# Mutations in a minibinder against a Xenopus beta/gamma crystallin domain protein

The target was a beta/gamma crystallin 'Greek key' domain-containing protein from Xenopus.

Target sequence: MSNIIELYALPNLQGRSHSLQADSPDLSTVGFLKRAQSLRVIGDPWIIFTETKYQGDFTYYKEGTYNSIPHFANKISSVRVVPGGFFTPKITVYEHVNYEGKMVTLEKSADSLKPYQLDDMASSHKTQHGAWILYEDEYYRGKKMITVAGDHVPNYVPLGWNDKVSSVKPITDTE

Starting minibinder sequence: VSKSNFDKDFDFKKYRLVEIEEEVDKDGKKYYFADFYPKDDGDLDDDNMENFFLNEDDFPEFLRLKQ

Co-folded model of the target and the binder:
Amino acid sequence: MSNIIELYALPNLQGRSHSLQADSPDLSTVGFLKRAQSLRVIGDPWIIFTETKYQGDFTYYKEGTYNSIPHFANKISSVRVVPGGFFTPKITVYEHVNYEGKMVTLEKSADSLKPYQLDDMASSHKTQHGAWILYEDEYYRGKKMITVAGDHVPNYVPLGWNDKVSSVKPITDTE
Amino acid sequence: VSKSNFDKDFDFKKYRLVEIEEEVDKDGKKYYFADFYPKDDGDLDDDNMENFFLNEDDFPEFLRLKQ
């Protein structure tokens, strides 16, 4: 079964619509930049972002129908699917580019990478399960980056994230 | 009728209107999307776009203020 997000220009799944089955870093390519006011999710959950390239504010929508999208109406600019949903989160963070050097595999929040001797040293990661927020500062503060299951990020340098990750937490479905 | 998100204090002098698009709901009510980019944004950076959603009751005032 495909994972689908259906975006609708008006509330209550009305007006023009566009369906996506894969990530979109820029909804302008399908004429839906900052358009959606309602949406439907089929299959695995999706993370939506207020800026292109998976930047800005974000939230997630699990399978269901959303006749309104409070705080995100007319703001959605990029979207990502979370293959497998939020269960059994797992991420491996590496000291060096290309998955080399010291590493830690995490299945729950880490408010600091210092215990693993990786604070401000991380240069690559692999996301095995779930969706994770990587933070620049300890205790889930500062700039954030979202990563989802299947991501292999071999080099933080061109992303501007080299040696910056200090804490990480999984996105958990609390409802 | 869905509520417009129009900001009547918007600085129309700094922005260029690029597109107005009409949508219609199942009851035949009309709504409009208006997209603005900064006048000095030659690359049309999508993260700098400002857009307004307007119901048909608010659209005439928007057109007046845009002048």

All structures and binding outcomes described here were predicted by computation, not measured.

## Step 1: M49Y

The binder loop mutation M49Y reduced predicted binding relative to the starting design, which remained the reference for comparison. Tyrosine lay against target L33 and K34, as methionine had. Elsewhere, binder E23 lost contact with target A9 and L10, and binder Y31 replaced it as a hydrogen-bond partner of the target R16 backbone. The rigid ring may have fitted less comfortably than flexible methionine, although the local contacts showed no clear defect.

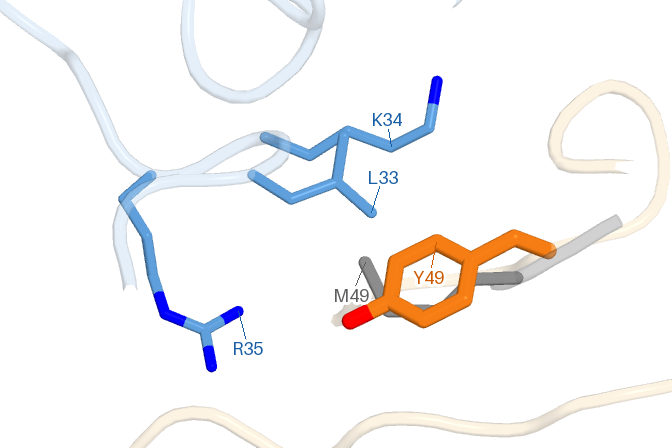
M49Y, with the old side chain in gray, the new one in orange and target L33, K34 and R35 in blue. These views use one predicted model apiece and draw its polar contacts as dashes; the description keeps to bonds found in a majority of the models.

## Step 2: E23K

Reversing a charge in the binder's first strand with E23K had a strongly negative predicted effect. Glutamate had rested against target A9, L10 and R16, forming a salt bridge with the arginine and a hydrogen bond to its backbone. With lysine, the binder could not be placed reliably. A likely cause was the exchange of attraction to target R16 for repulsion.

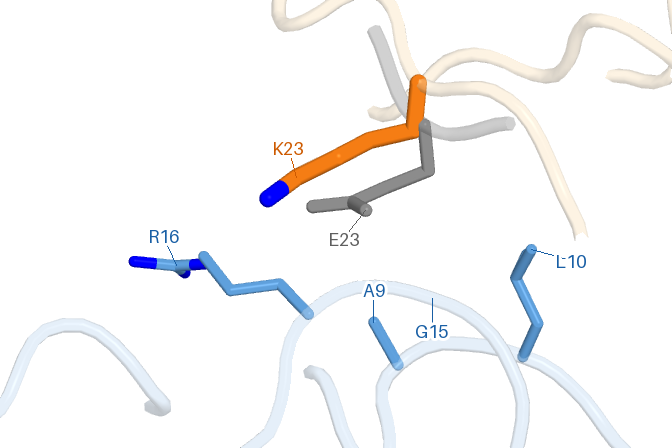
The E23K variant laid onto the earlier design's pose, beside target A9, L10, G15 and R16.

## Step 3: N51E

N51E, in the binder's third strand, ranked far lower than the reference. Asparagine had hydrogen-bonded to the backbone of target K34, and the variant had no dependable binding arrangement. Glutamate may have been too long here, or its charge too costly to remove from water. A nearby lysine does not guarantee that an acid will find a partner.

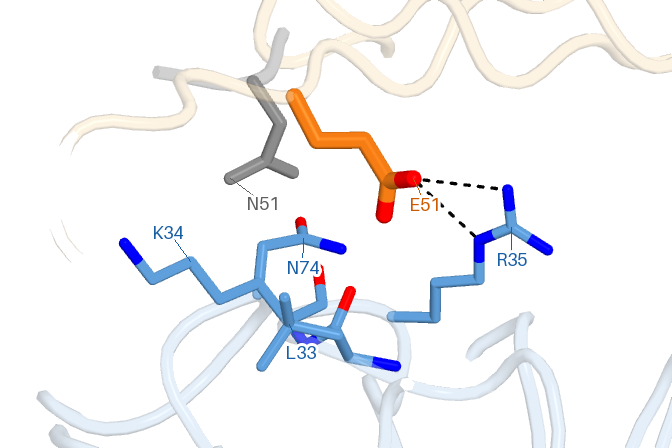
Binder mutation N51E near target L33, K34, R35 and N74.

## Step 4: D35E

Predicted affinity was lower after D35E, in the binder's second strand. Aspartate had made a salt bridge with target R35, whereas the position of the glutamate variant was uncertain. Since the charge was preserved, geometry probably mattered: an extra methylene can carry a carboxylate past its best pairing distance.

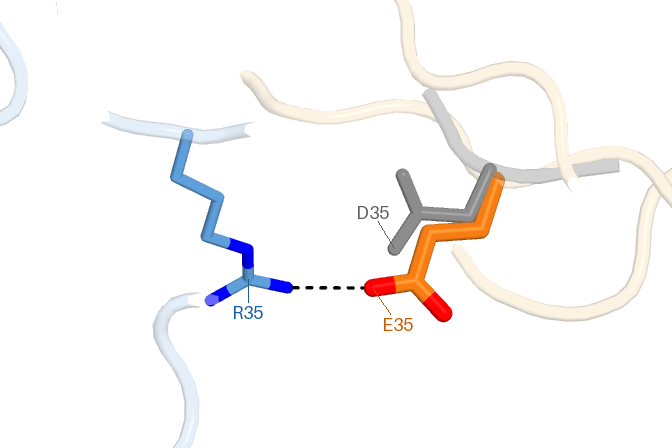
D35E shown with target R35.

## Step 5: F33W

Enlarging a ring in the binder's second strand with F33W left predicted binding essentially unchanged, and the mutation was not kept. Tryptophan preserved phenylalanine's contacts with target A9 and R35 and also reached R16. Meanwhile, binder E23 lost its packing against target A9 and L10 and its hydrogen bond to the R16 backbone. The site apparently had room for a larger aromatic group, with gains and losses perhaps cancelling.

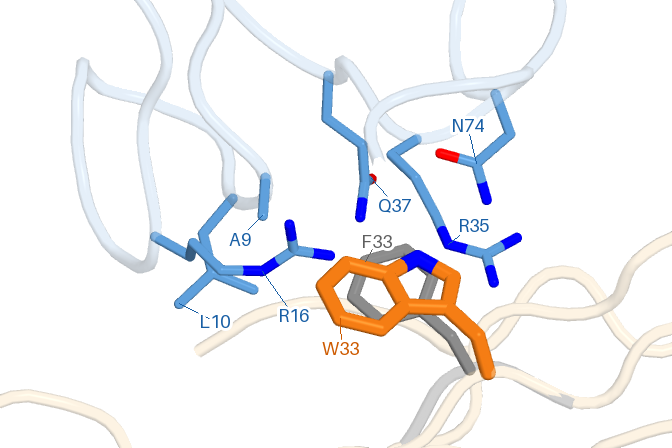
F33W among target A9, L10, R16, R35, Q37 and N74.

## Step 6: E21Q

E21Q removed a charge from the binder's first strand and ranked about level with the reference, which was retained. Salt bridges to target R16 and R35 gave way to a hydrogen bond with R35, while binder E23 and Y31 changed contacts as in step 1. This charge appeared dispensable, possibly because binder E23 and D35 still paired with those arginines.

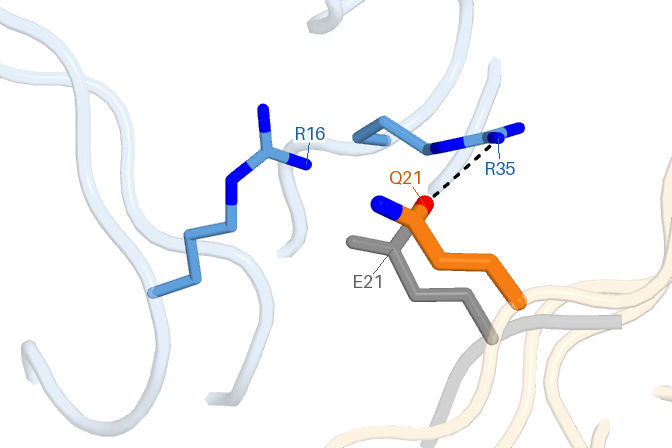
E21Q beside target R16 and R35.

## Step 7: F33M

F33M was predicted to destabilize the complex. The binder's phenyl ring had lain against target A9 and R35, and no trustworthy placement emerged with methionine. Although hydrophobic, methionine lacks the broad, flat face shared by phenylalanine and tryptophan, which may be what suited the surface beside the arginine.

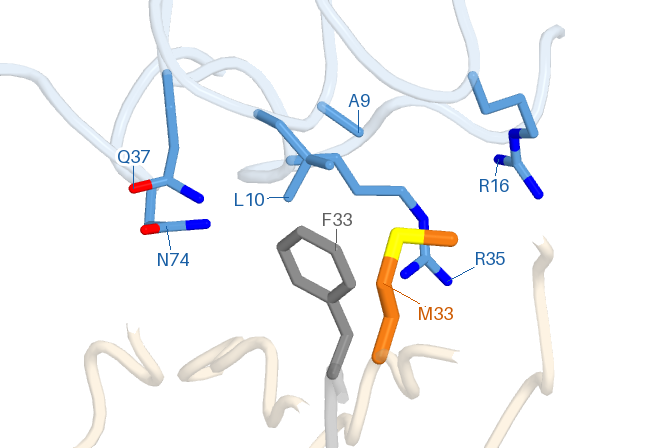
F33M with nearby target residues, including A9, R16 and R35.

## Step 8: D25W

Introducing tryptophan into the binder's first strand with D25W reduced predicted binding. Aspartate had only grazed target L10 and Q14, and the variant could not be positioned with confidence. Such marginal contacts did not explain the loss, which could have reflected crowding or an effect on the binder's own fold.

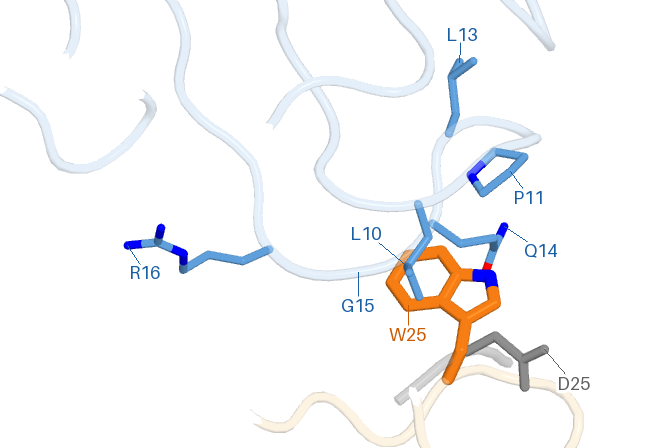
The D25W variant superimposed on the earlier design's pose, near target L10, P11 and Q14.

## Step 9: E23M

With E23M, predicted affinity was much lower. Methionine could in principle have imitated glutamate's packing against target A9, L10 and R16, but not its salt bridge, and no well-defined complex resulted. With both a neutral and a positive replacement faring badly, the negative charge at binder position 23 seemed to be the important feature.

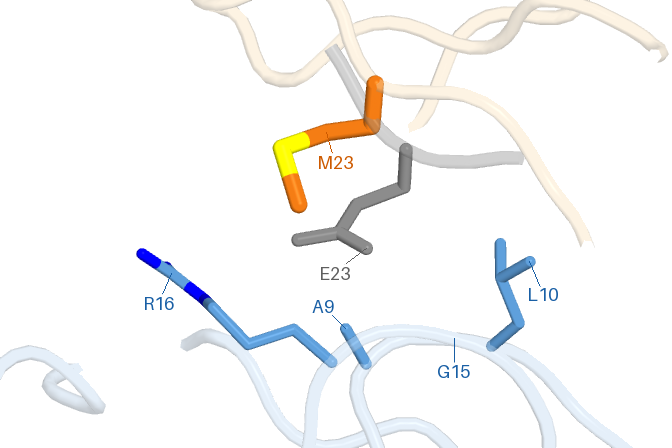
E23M next to target A9, L10, G15 and R16.

## Step 10: F33L

The predicted effect of F33L was strongly negative. Phenylalanine had covered target A9 and R35, whereas leucine left the binder without a reliable orientation. This reinforced the inference that the site preferred an aromatic ring. Short, branched leucine may have been even less able than methionine to span the same surface.

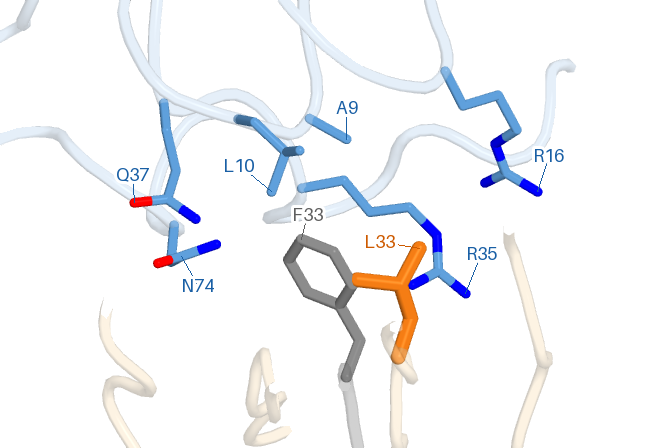
F33L with the surrounding target residues, among them A9, L10 and R35.

## Step 11: S2L

S2L, in the loop at the binder's amino terminus, improved predicted binding, and the variant became the new reference. Leucine touched target P11, just as serine had. The partner was the same, so the gain plausibly came from offering proline's nonpolar ring a larger hydrocarbon surface in place of a small polar group.

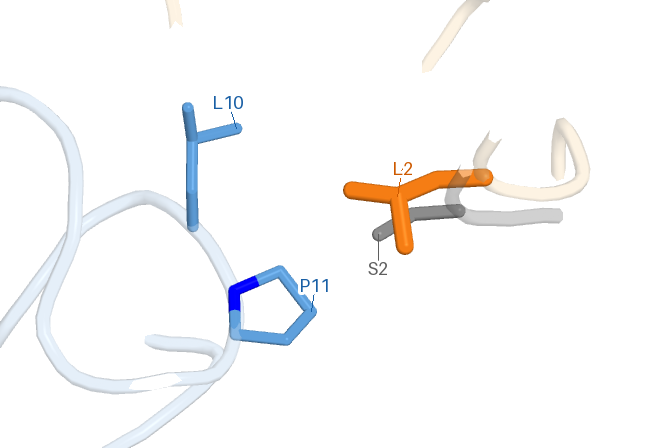
S2L beside target L10 and P11.

## Step 12: Y31F

Y31F, in the binder's second strand, ranked lower than the reference carrying S2L. Either ring rested on target L10, so the contacts did not account for the difference. The missing hydroxyl may have had a polar role, since binder Y31 had reached the backbone of target R16 in steps 1 and 6.

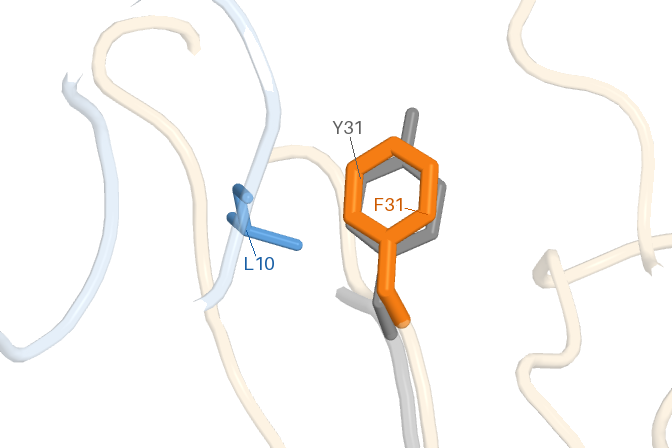
Y31F shown with target L10.

## Step 13: M49Y with S2L present

Repeated on the S2L reference, M49Y was predicted to destabilize the complex greatly. Here methionine had contacted target L33 and K34, and its backbone had hydrogen-bonded to K34. Tyrosine retained only L33. Nearby, binder D47 lost its packing against target E51 and T52, while binder D46 and N51 gained contacts with target T52 and K34, respectively. Both tests suggested that the bulky ring suited this loop poorly.

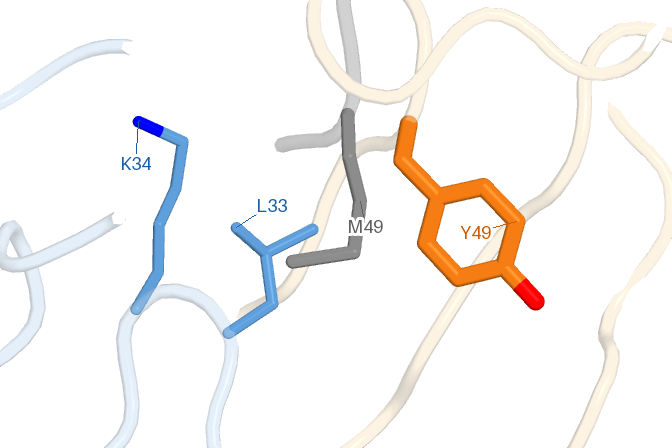
M49Y next to target L33 and K34.

## Step 14: F33E

Predicted binding was sharply reduced by F33E. The binder lost the ring that had met target A9 and R35, and no convincing bound arrangement remained. Although glutamate might have paired with the arginine, the series at this position suggested that charge could not substitute for an aromatic surface.

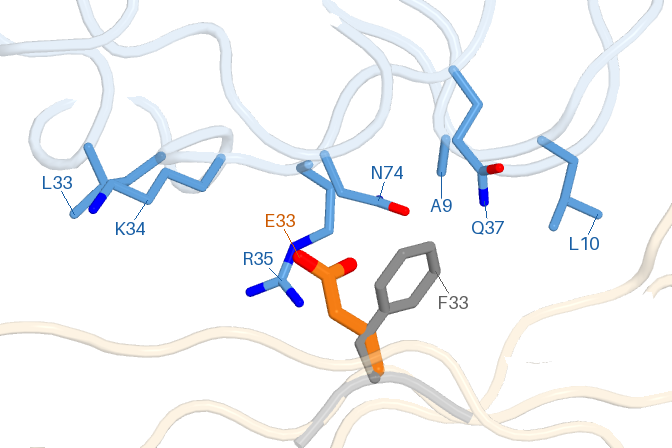
The F33E variant overlaid on the earlier design's pose, with target residues including A9, K34 and R35.

## Step 15: D47Y

The binder loop mutation D47Y had a negative predicted effect. Aspartate had sat close to the like charge of target E51, but it had also nestled against T52 and hydrogen-bonded to that residue's side chain and backbone. Tyrosine touched only target E51. Elsewhere, binder L2, N5 and N51 gained contacts with target L10, N74 and K34, respectively, while binder E23 lost the same contacts as in step 5. Giving up the bonds to target T52 probably outweighed any relief of repulsion.

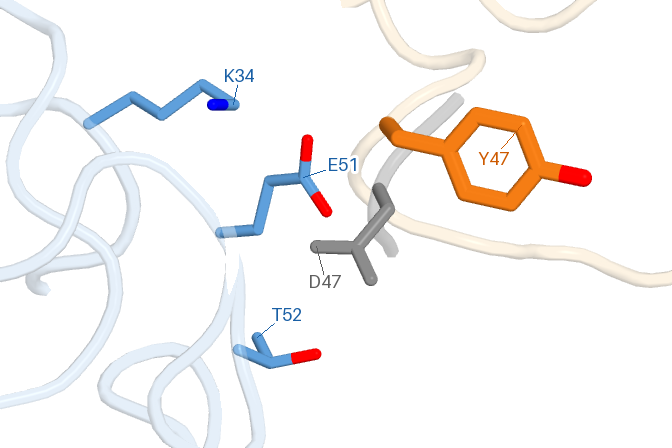
D47Y near target K34, E51 and T52.

## Step 16: D46P

Predicted affinity was higher with D46P, in the same binder loop, and the mutation joined S2L in the reference. Aspartate had touched target L33 and hydrogen-bonded to S28, but it had also lain near the negative charge of target D26. Proline gave up the hydrogen bond and settled against target L33 and T52. Reduced repulsion, nonpolar packing and a stiffer loop could each have contributed, and this mutation did not separate them.

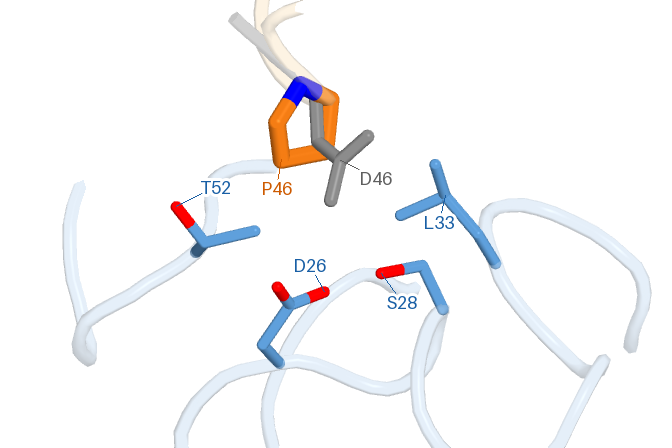
D46P among target D26, S28, L33 and T52.

## Step 17: N51P

N51P was predicted to stabilize the complex and was carried forward with S2L and D46P. Asparagine's hydrogen bond to the backbone of target K34 was replaced by proline packing against that residue. Binder L2 shifted from target P11 to L10, binder Y31 gained a hydrogen bond to the target R16 backbone, and binder E23 lost contact with target A9 and L10.

The asparagine's hydrogen bond thus appeared dispensable, and its loss alone was unlikely to explain step 3. A preference for a compact, uncharged residue fitted both results.

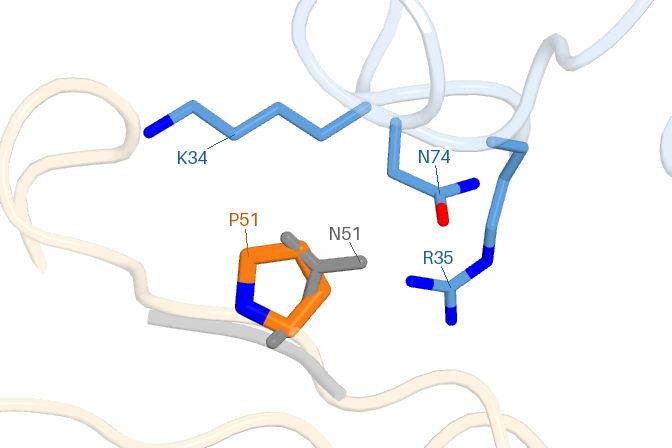
N51P beside target K34, R35 and N74.

## Step 18: D47E

Lengthening the binder's loop acid with D47E gave a variant that ranked far lower than the reference. Glutamate kept a hydrogen bond to the side chain of target T52 but lost the bond to its backbone, along with the packing against target E51 and T52. Binder P46 moved from target L33 and T52 to S28, and binder M49 no longer packed against target K34. The short reach of aspartate seemed to seat the whole loop, and this spreading disturbance may explain why glutamate cost more than tyrosine had on the earlier reference.

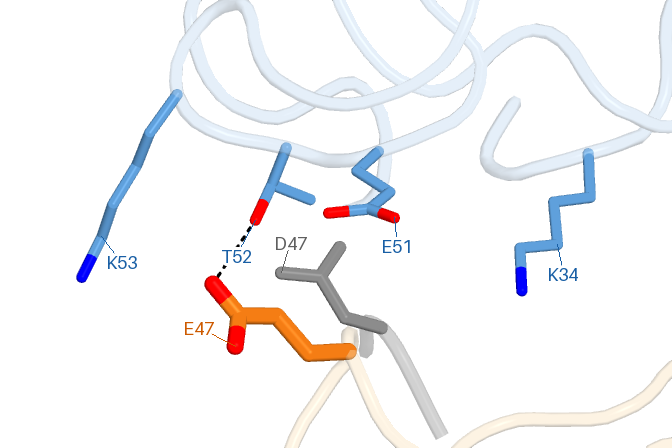
D47E with target K34, E51, T52 and K53.

## The final design

The best design combined S2L, D46P and N51P. It ranked far higher than the starting design, and its interface was predicted with confidence.

Final sequence: VLKSNFDKDFDFKKYRLVEIEEEVDKDGKKYYFADFYPKDDGDLDPDNMEPFFLNEDDFPEFLRLKQ

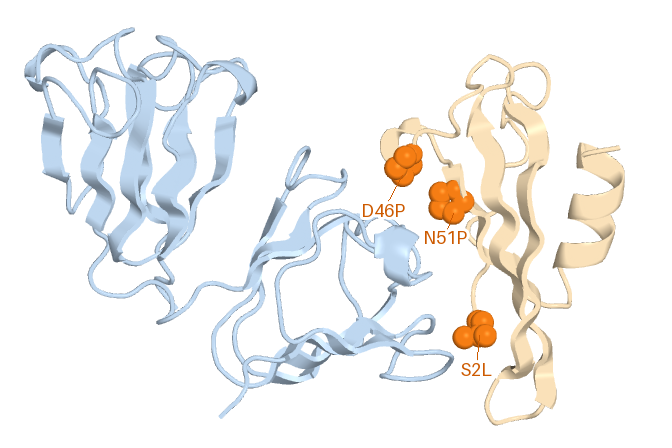
The whole final complex, with the target in pale blue, the binder in pale orange and the side chains changed by S2L, D46P and N51P as orange spheres.

## What the predictions favored

Around target R16 and R35, the predictions favored well-placed acids beside an aromatic ring. Binder E23 paired with target R16, and binder D35 with target R35, whereas the charge of binder E21 could be removed at little apparent cost. Binder position 33 accepted phenylalanine or tryptophan against target A9 and R35.

Near target L10 and P11, leucine was preferred to serine at binder position 2, and tyrosine to phenylalanine at position 31. Binder F53 also lay against target L10, but it was never varied.

Along target L33, K34 and T52, the favored binder residues were proline at positions 46 and 51, flexible methionine at 49, and a short aspartate at 47 that hydrogen-bonded to the threonine.

The predictions argued against removing the acid at binder position 23, placing a nonaromatic residue at 33, or introducing bulky rings at 25, 47 or 49. They also disfavored aspartate at 46 and glutamate at 51. Even lengthening aspartate to glutamate at 35 or 47 reduced predicted binding, suggesting that this target needs acids matched in reach as well as in charge.